# Shaping a minibinder against a bacterial peptidase S8/S53 domain-containing protein

The starting design is a helical minibinder of 67 residues that lays its third helix across strands and loops of the target, a bacterial peptidase S8/S53 domain-containing protein. All structures and binding outcomes here are computed predictions, not experimental measurements.

Target sequence: MIIEVGEKVHVVYRSLYENSTRRHFIGVVVSAQDALCRIEGYAFVYDAKKTEFEKKDKLRTTIIDLAESGYVVNIVDTGVDIKDVHYRYMSGVGLMATDGKDFLLDINEFGSRS

Starting binder: SREEEELIRRLRAMAERIAAENGVDLEAALDQLEDFVQKDDLDDPEQALRNFHAVLMHLVRQVRRAQ

Co-folded model of the target and the binder:
């Protein structure tokens, strides 16, 4: 398994059904069994009216199946406080996930238009 | 609640569709639907659907291995 308990990840969901919203998730892997991972963290849901991702403030759990294709999972450095992560449009670069410190993750190809 | 009942309905439809598409029996997952809903966040039903889908696909693979 390429993802272990305690790792921090950014997950780009695949479309699950017609009309599913674009959704990302950032969090900490709290358990894993075979290809099934339980991740605790925060969801980012695309709001088409505002043309931007909205971070949901409530701590949530997602379960992903890594054997299923279509998910994109990016490793986030263990020093990053997941609660601090937000999305920011940076001129000339586009949509970035950041903690306001040293963490930057390029997320332009994962559901942003700029 | 009505919101809970609607989510259960959606989850059941998903389980039945996945079972049919994969030719497997997911009765154990269907028996656990109410318990699954009680443990999840009803104010974000899309998250619950995605979580349950992951569990269902895991179960599909386990049933196939046992066959």
């Amino acid at each position: 398994m390429i993802i272990e308990v305690g790792e921090k990840v950014h997950v780009v969901y695949r479309s699950l059904y017609e009309n599913s919203t674009r959704r990302h998730f950032i969090g900490v892997v709290v358990s894993a069994q075979d290809a099934l991972c339980r991740i605790e963290g925060y969801a980012f849901v695309y709001d088409a009216k505002k043309t931007e991702f909205e971070k949901k403030d409530k701590l949530r759990t997602t379960i992903i199946d890594l054997a299923e294709s279509g998910y994109v999972v990016n490793i986030v450095d263990t020093g990053v406080d997941i609660k601090d992560v937000h999305y920011r449009y940076m001129s000339g670069v586009g949509l970035m996930a950041t903690d306001g410190k040293d963490f930057l993750l390029d997320i332009n190809e994962f559901g942003s238009r700029s | 609640s009505r919101e809970e009942e609607e989510l259960i309905r959606r989850l059941r439809a998903m389980a039945e569709r996945i079972a049919a598409e994969n030719g497997v029996d997911l009765e154990a997952a269907l028996d656990q639907l109410e318990d699954f809903v009680q443990k999840d966040d009803l104010d974000d039903p899309e998250q619950a659907l995605r979580n349950f889908h992951a569990v269902l696909m895991h179960l599909v693979r386990q049933v196939r291995r046992a066959q």

In the loop before helix 3, binder Asp43 forms a salt bridge with target Arg60, and binder Asp44 with target Arg23 and Arg60. Early in the helix, binder Gln47 and Asn51 hydrogen-bond to target Thr62. Binder Arg50 and His53 rest against target Leu16, while binder Ala54 and Val55 cover target Ile63. Farther along, binder Arg61 pairs with target Asp65.

Each variant adds a mutation to the incumbent, the best design so far. Mutations always refer to the binder.

## 1. H58Y

H58Y ranks about level with the starting design, which remains the incumbent. Tyrosine keeps the histidine's packing against target Asp34 and Leu36 and adds a hydrogen bond to target Gln33. The new bond may only repay the cost of displacing water.

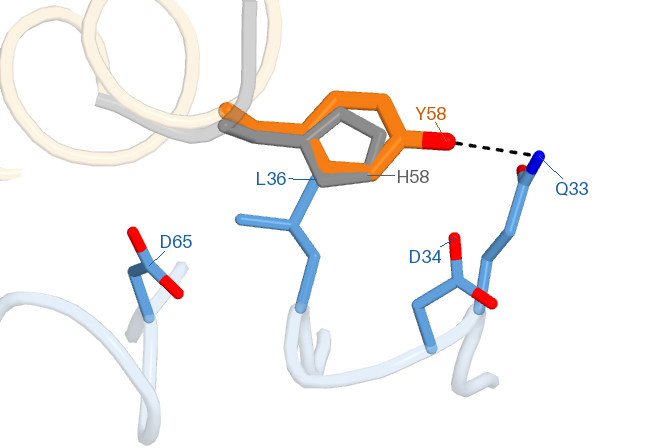
H58Y, with the old side chain in gray, the new one in orange and target Gln33, Asp34, Leu36 and Asp65 in blue. In every panel, a dashed line is a polar contact in that particular model; the text follows the consensus of the predictions, so the two can differ.

## 2. N51S

N51S ranks higher and becomes the incumbent. Asparagine hydrogen-bonds to target Thr62 and the backbone of Thr61 and Ile63, whereas serine keeps only the bond to Ile63. However, binder Gln47 now packs against target Phe25, and binder Ala54 against target Asp65. A shorter side chain may let the helix settle better on the strand.

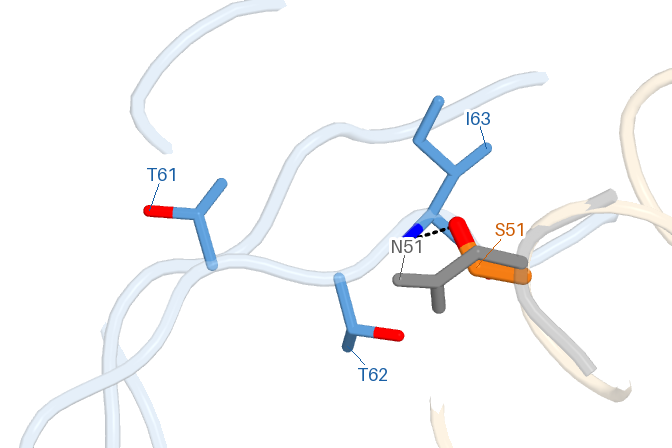
N51S beside target Thr61, Thr62 and Ile63.

## 3. Q62N

Q62N leaves the ranking essentially unchanged and is not kept. The glutamine, late in helix 3, only grazes target Asp34, and asparagine makes no lasting contact. Elsewhere, binder Arg10 reaches target Tyr17 and binder Met14 meets target Leu16, without evident benefit.

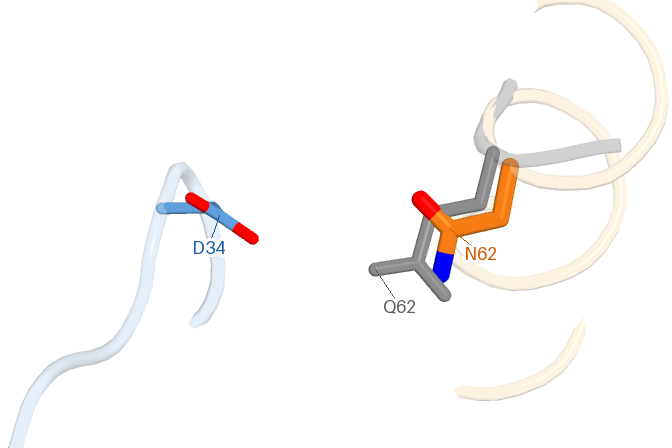
Q62N near target Asp34.

## 4. D44F

With D44F, the design ranks far lower, so the incumbent stands. The loop aspartate forms a salt bridge with target Arg23 and lies against target Lys56. The variant cannot be placed reliably on the target, leaving its contacts unknown. A bulky, uncharged ring probably suits this basic patch poorly.

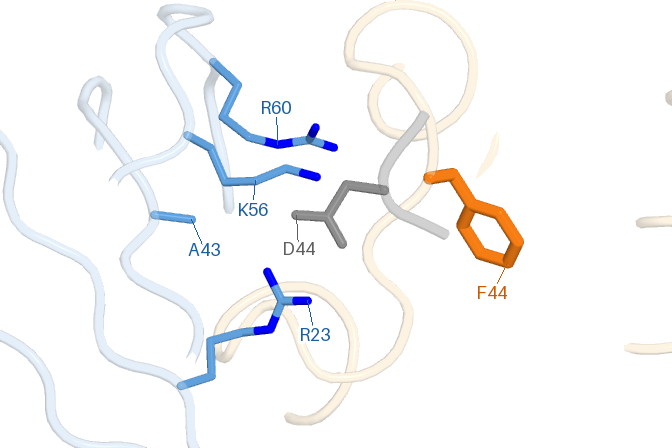
D44F laid onto the earlier design's pose, with target Arg23, Ala43, Lys56 and Arg60.

## 5. M57Q

M57Q ranks alongside the incumbent and is set aside. Methionine and glutamine both merely brush target Asp65 and Glu68 from helix 3, which may be why the added polarity matters little.

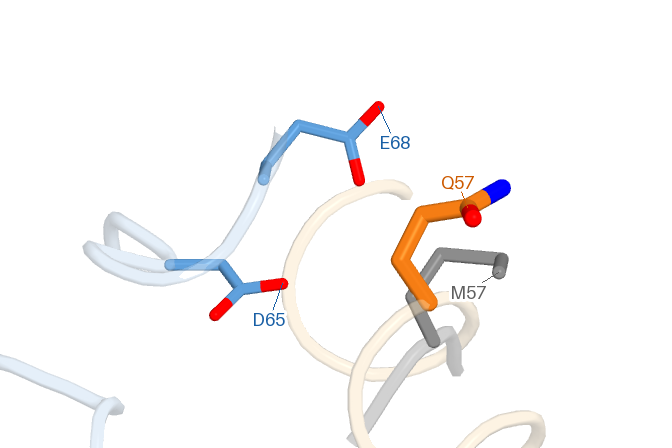
M57Q near target Asp65 and Glu68.

## 6. L49M

The ranking holds steady with L49M, and leucine stays. Methionine turns a glancing contact with target Tyr17 into real packing, and binder Glu46 gains packing against target Thr21. Closer contact with this target loop seems to add little.

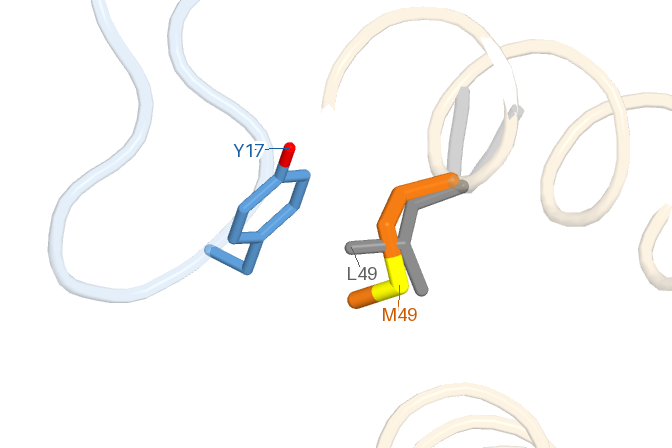
L49M beside target Tyr17.

## 7. D43E

D43E ranks about the same and is not adopted. The longer loop side chain trades a salt bridge with target Arg60 for a salt bridge and packing with target Lys58. The basic patch appears to offer the acid comparable partners.

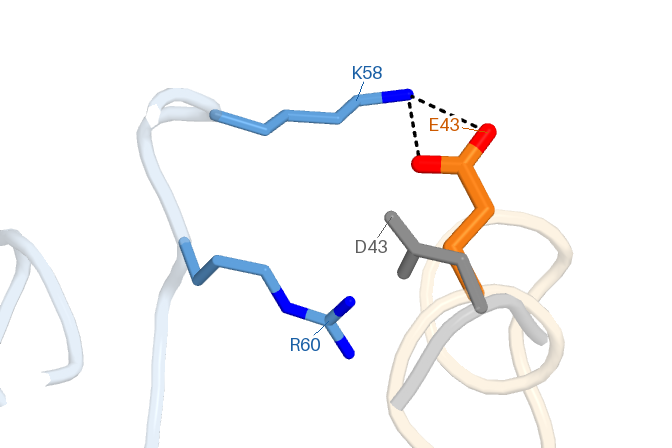
D43E with target Lys58 and Arg60.

## 8. Q47V

Q47V makes no clear difference to the ranking and is dropped. Glutamine hydrogen-bonds to target Tyr13, Arg23 and Thr62, while the nonpolar valine hardly reaches the surface. New contacts may compensate, including those of binder Arg50 with target Thr21 and Arg23.

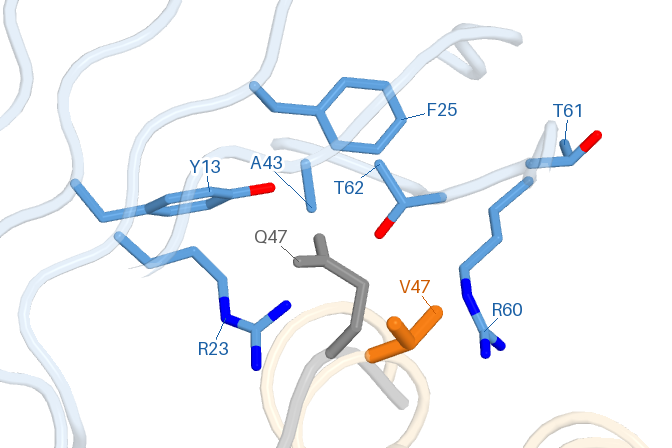
Q47V among target Tyr13, Arg23, Phe25, Arg60 and Thr62.

## 9. Q47E

Q47E also ranks level, leaving the incumbent in place. Glutamate, similar in shape to glutamine, retains hydrogen bonds to target Tyr13 and Thr62 and forms a salt bridge with target Arg23. The cost of stripping water from a charged group may cancel that attraction.

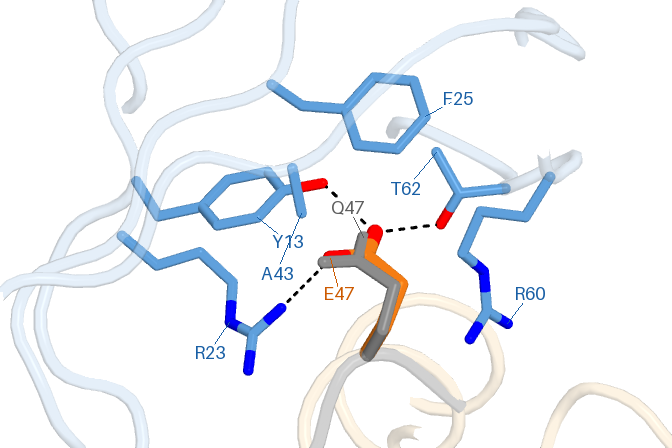
Q47E with target Tyr13, Arg23, Phe25, Arg60 and Thr62.

## 10. H53V

H53V ranks far lower and is rejected. Both side chains pack against target Leu16. Binder Ala54 loses its packing with target Asp65, but other contacts appear, so the contacts do not explain so large a fall. One possibility is that valine, branched close to the backbone, destabilizes this part of the helix.

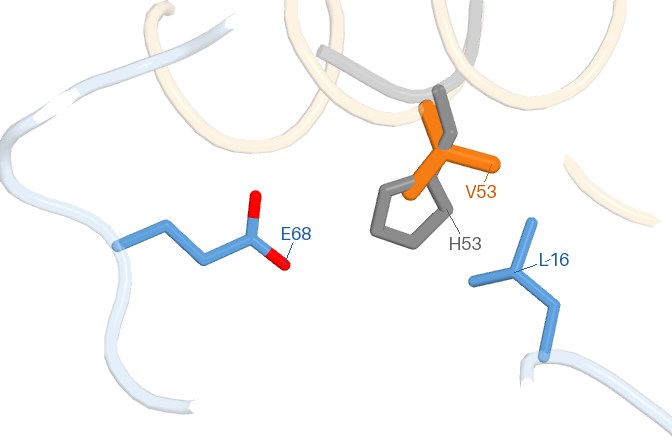
H53V near target Leu16 and Glu68.

## 11. Q47N

Q47N ranks higher and joins N51S in the incumbent. The shorter amide gives up target Tyr13 and Phe25 but keeps hydrogen bonds to target Arg23 and Thr62. It also bonds to the backbone of target Thr61 and packs against target Arg60.

Nearby, binder Asp44 gains packing with target Arg60, and binder Ser51 gains a hydrogen bond to target Thr62 and packing with Ile63. Being both short and polar, unlike valine or glutamate, asparagine may draw this stretch snugly against the strand.

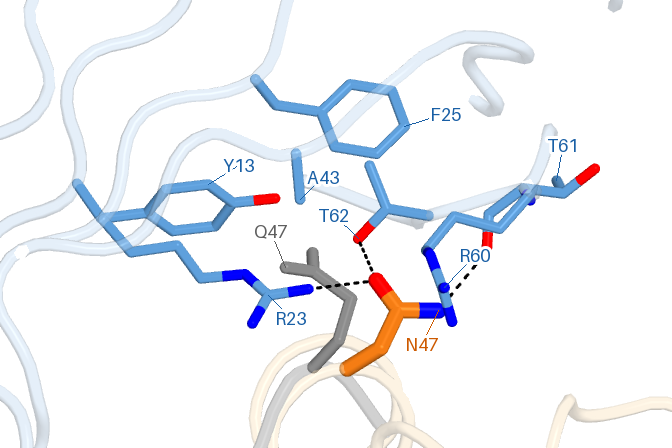
Q47N among target Tyr13, Arg23, Phe25, Arg60, Thr61 and Thr62.

## 12. S51V

S51V roughly ties with the new incumbent, so serine stays. Valine replaces hydrogen bonding to target Thr62 and Ile63 with packing alone. Binder Phe36 gains contacts with target Gln33, Leu36 and Arg38, while the binder's acidic loop loses some of its own. These shifts may balance, and compactness could matter more here than a hydroxyl group.

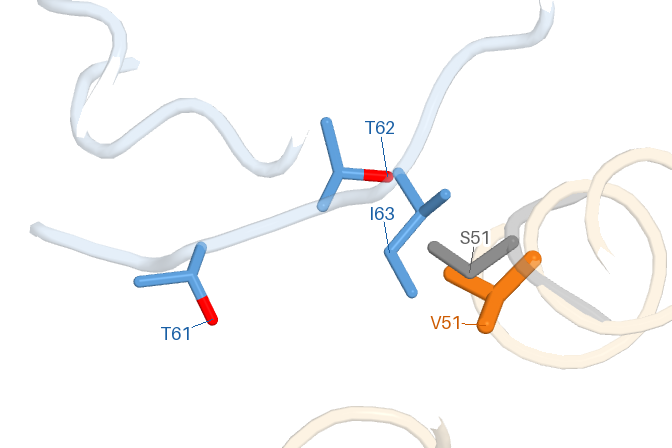
S51V beside target Thr61, Thr62 and Ile63.

## 13. D44R

D44R ranks far below the incumbent and is discarded. The aspartate's salt bridges with target Arg23 and Arg60 disappear. Arginine still lies against target Arg60, but now brings like charges together. Replacing attraction with repulsion is the likely cause.

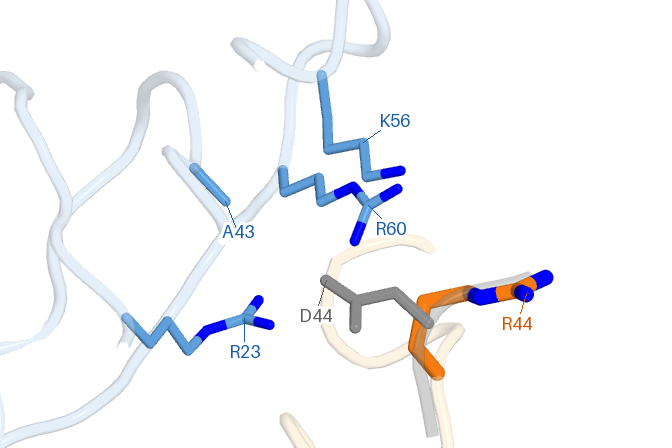
D44R with target Arg23, Ala43, Lys56 and Arg60.

## 14. L49V

L49V ranks neither clearly higher nor lower and is not retained. Like methionine, valine packs against target Tyr17, which leucine only skims. Binder Asp41 also loses its salt bridge with target Arg60. Position 49 appears tolerant of different hydrophobic shapes.

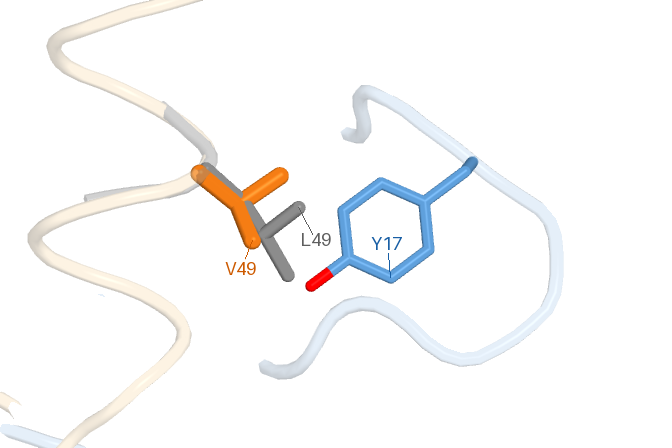
L49V beside target Tyr17.

## 15. D44W

The D44W variant ranks far lower, and aspartate is kept. Tryptophan cannot reproduce the salt bridges to target Arg23 and Arg60, and no dependable bound arrangement emerges. Phenylalanine, arginine and tryptophan all remove the negative charge and add bulk, so either change may contribute.

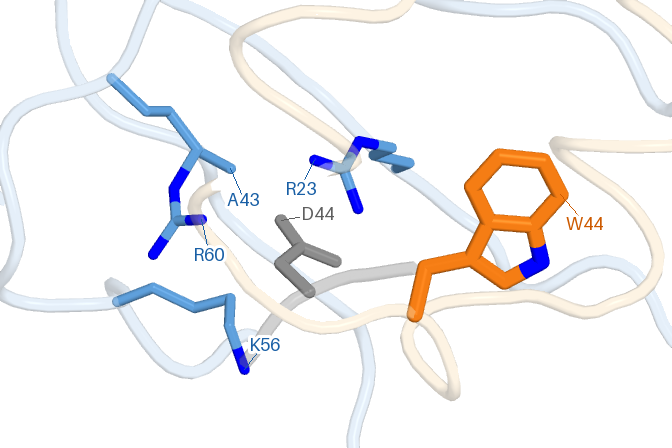
D44W laid onto the earlier design's pose, with target Arg23, Ala43, Lys56 and Arg60.

## 16. R50L

R50L ranks higher and is carried forward. Arginine packs against target Tyr13 and Leu16 and hydrogen-bonds to the backbone of target Arg14 and Thr21, but its charge sits close to target Arg23. Leucine preserves the packing without the bonds or the charge, so relief of repulsion plausibly outweighs the lost bonds.

Other shifts may contribute. Binder Asp40 gains a salt bridge with target Arg38, as does binder Arg65 with target Asp34, although binder Asn47 loses its hydrogen bond to target Arg23.

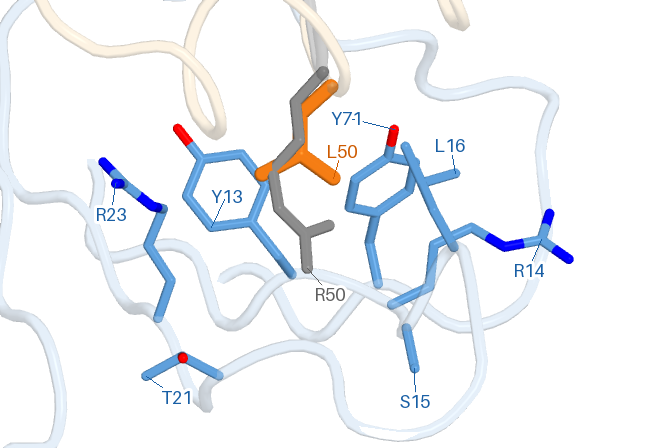
R50L among target Tyr13, Arg14, Leu16, Thr21 and Arg23.

## The final design

The best design overall carries Q47N/R50L/N51S. It ranks far higher than the start, and its interface is predicted with confidence.

Final binder: SREEEELIRRLRAMAERIAAENGVDLEAALDQLEDFVQKDDLDDPENALLSFHAVLMHLVRQVRRAQ

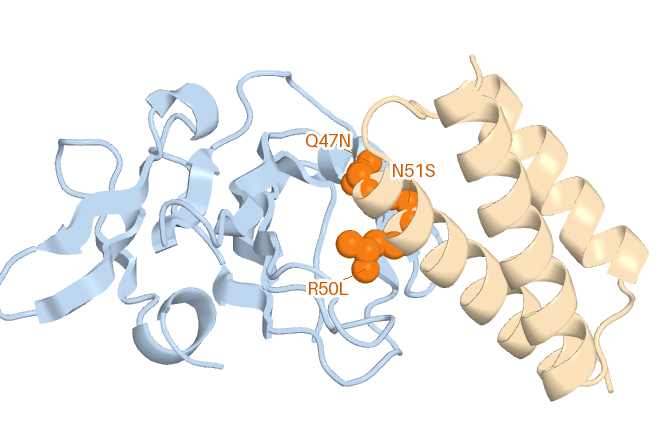
The final complex, with the target in pale blue, the binder in pale orange and the side chains that differ from the start as orange spheres.

## What this target wants from a binder

The predictions favor an acidic loop facing the target's basic residues. Binder Asp44 appears central, pairing with target Arg23 and Arg60. Binder Asp41 and Asp43 meet target Lys58, and binder Asp40 meets target Arg38.

Along the target strand from Thr61 to Ile64, they favor compact side chains: asparagine at binder position 47 and serine, or about equally valine, at 51. Binder Ala54 and Val55 supply nonpolar packing, and binder Arg61 and Arg65 pair with target Asp65 and Asp34, though no variant tests these residues. Beside target Leu16, the preferred binder residues are Leu50 and His53. Binder positions 43, 49, 57, 58 and 62 tolerate the substitutions tried without benefiting from them.

For predicted binding, the things to avoid in the binder are a bulky aromatic or positive residue at 44, valine at 53, and a positive charge at 50 next to target Arg23.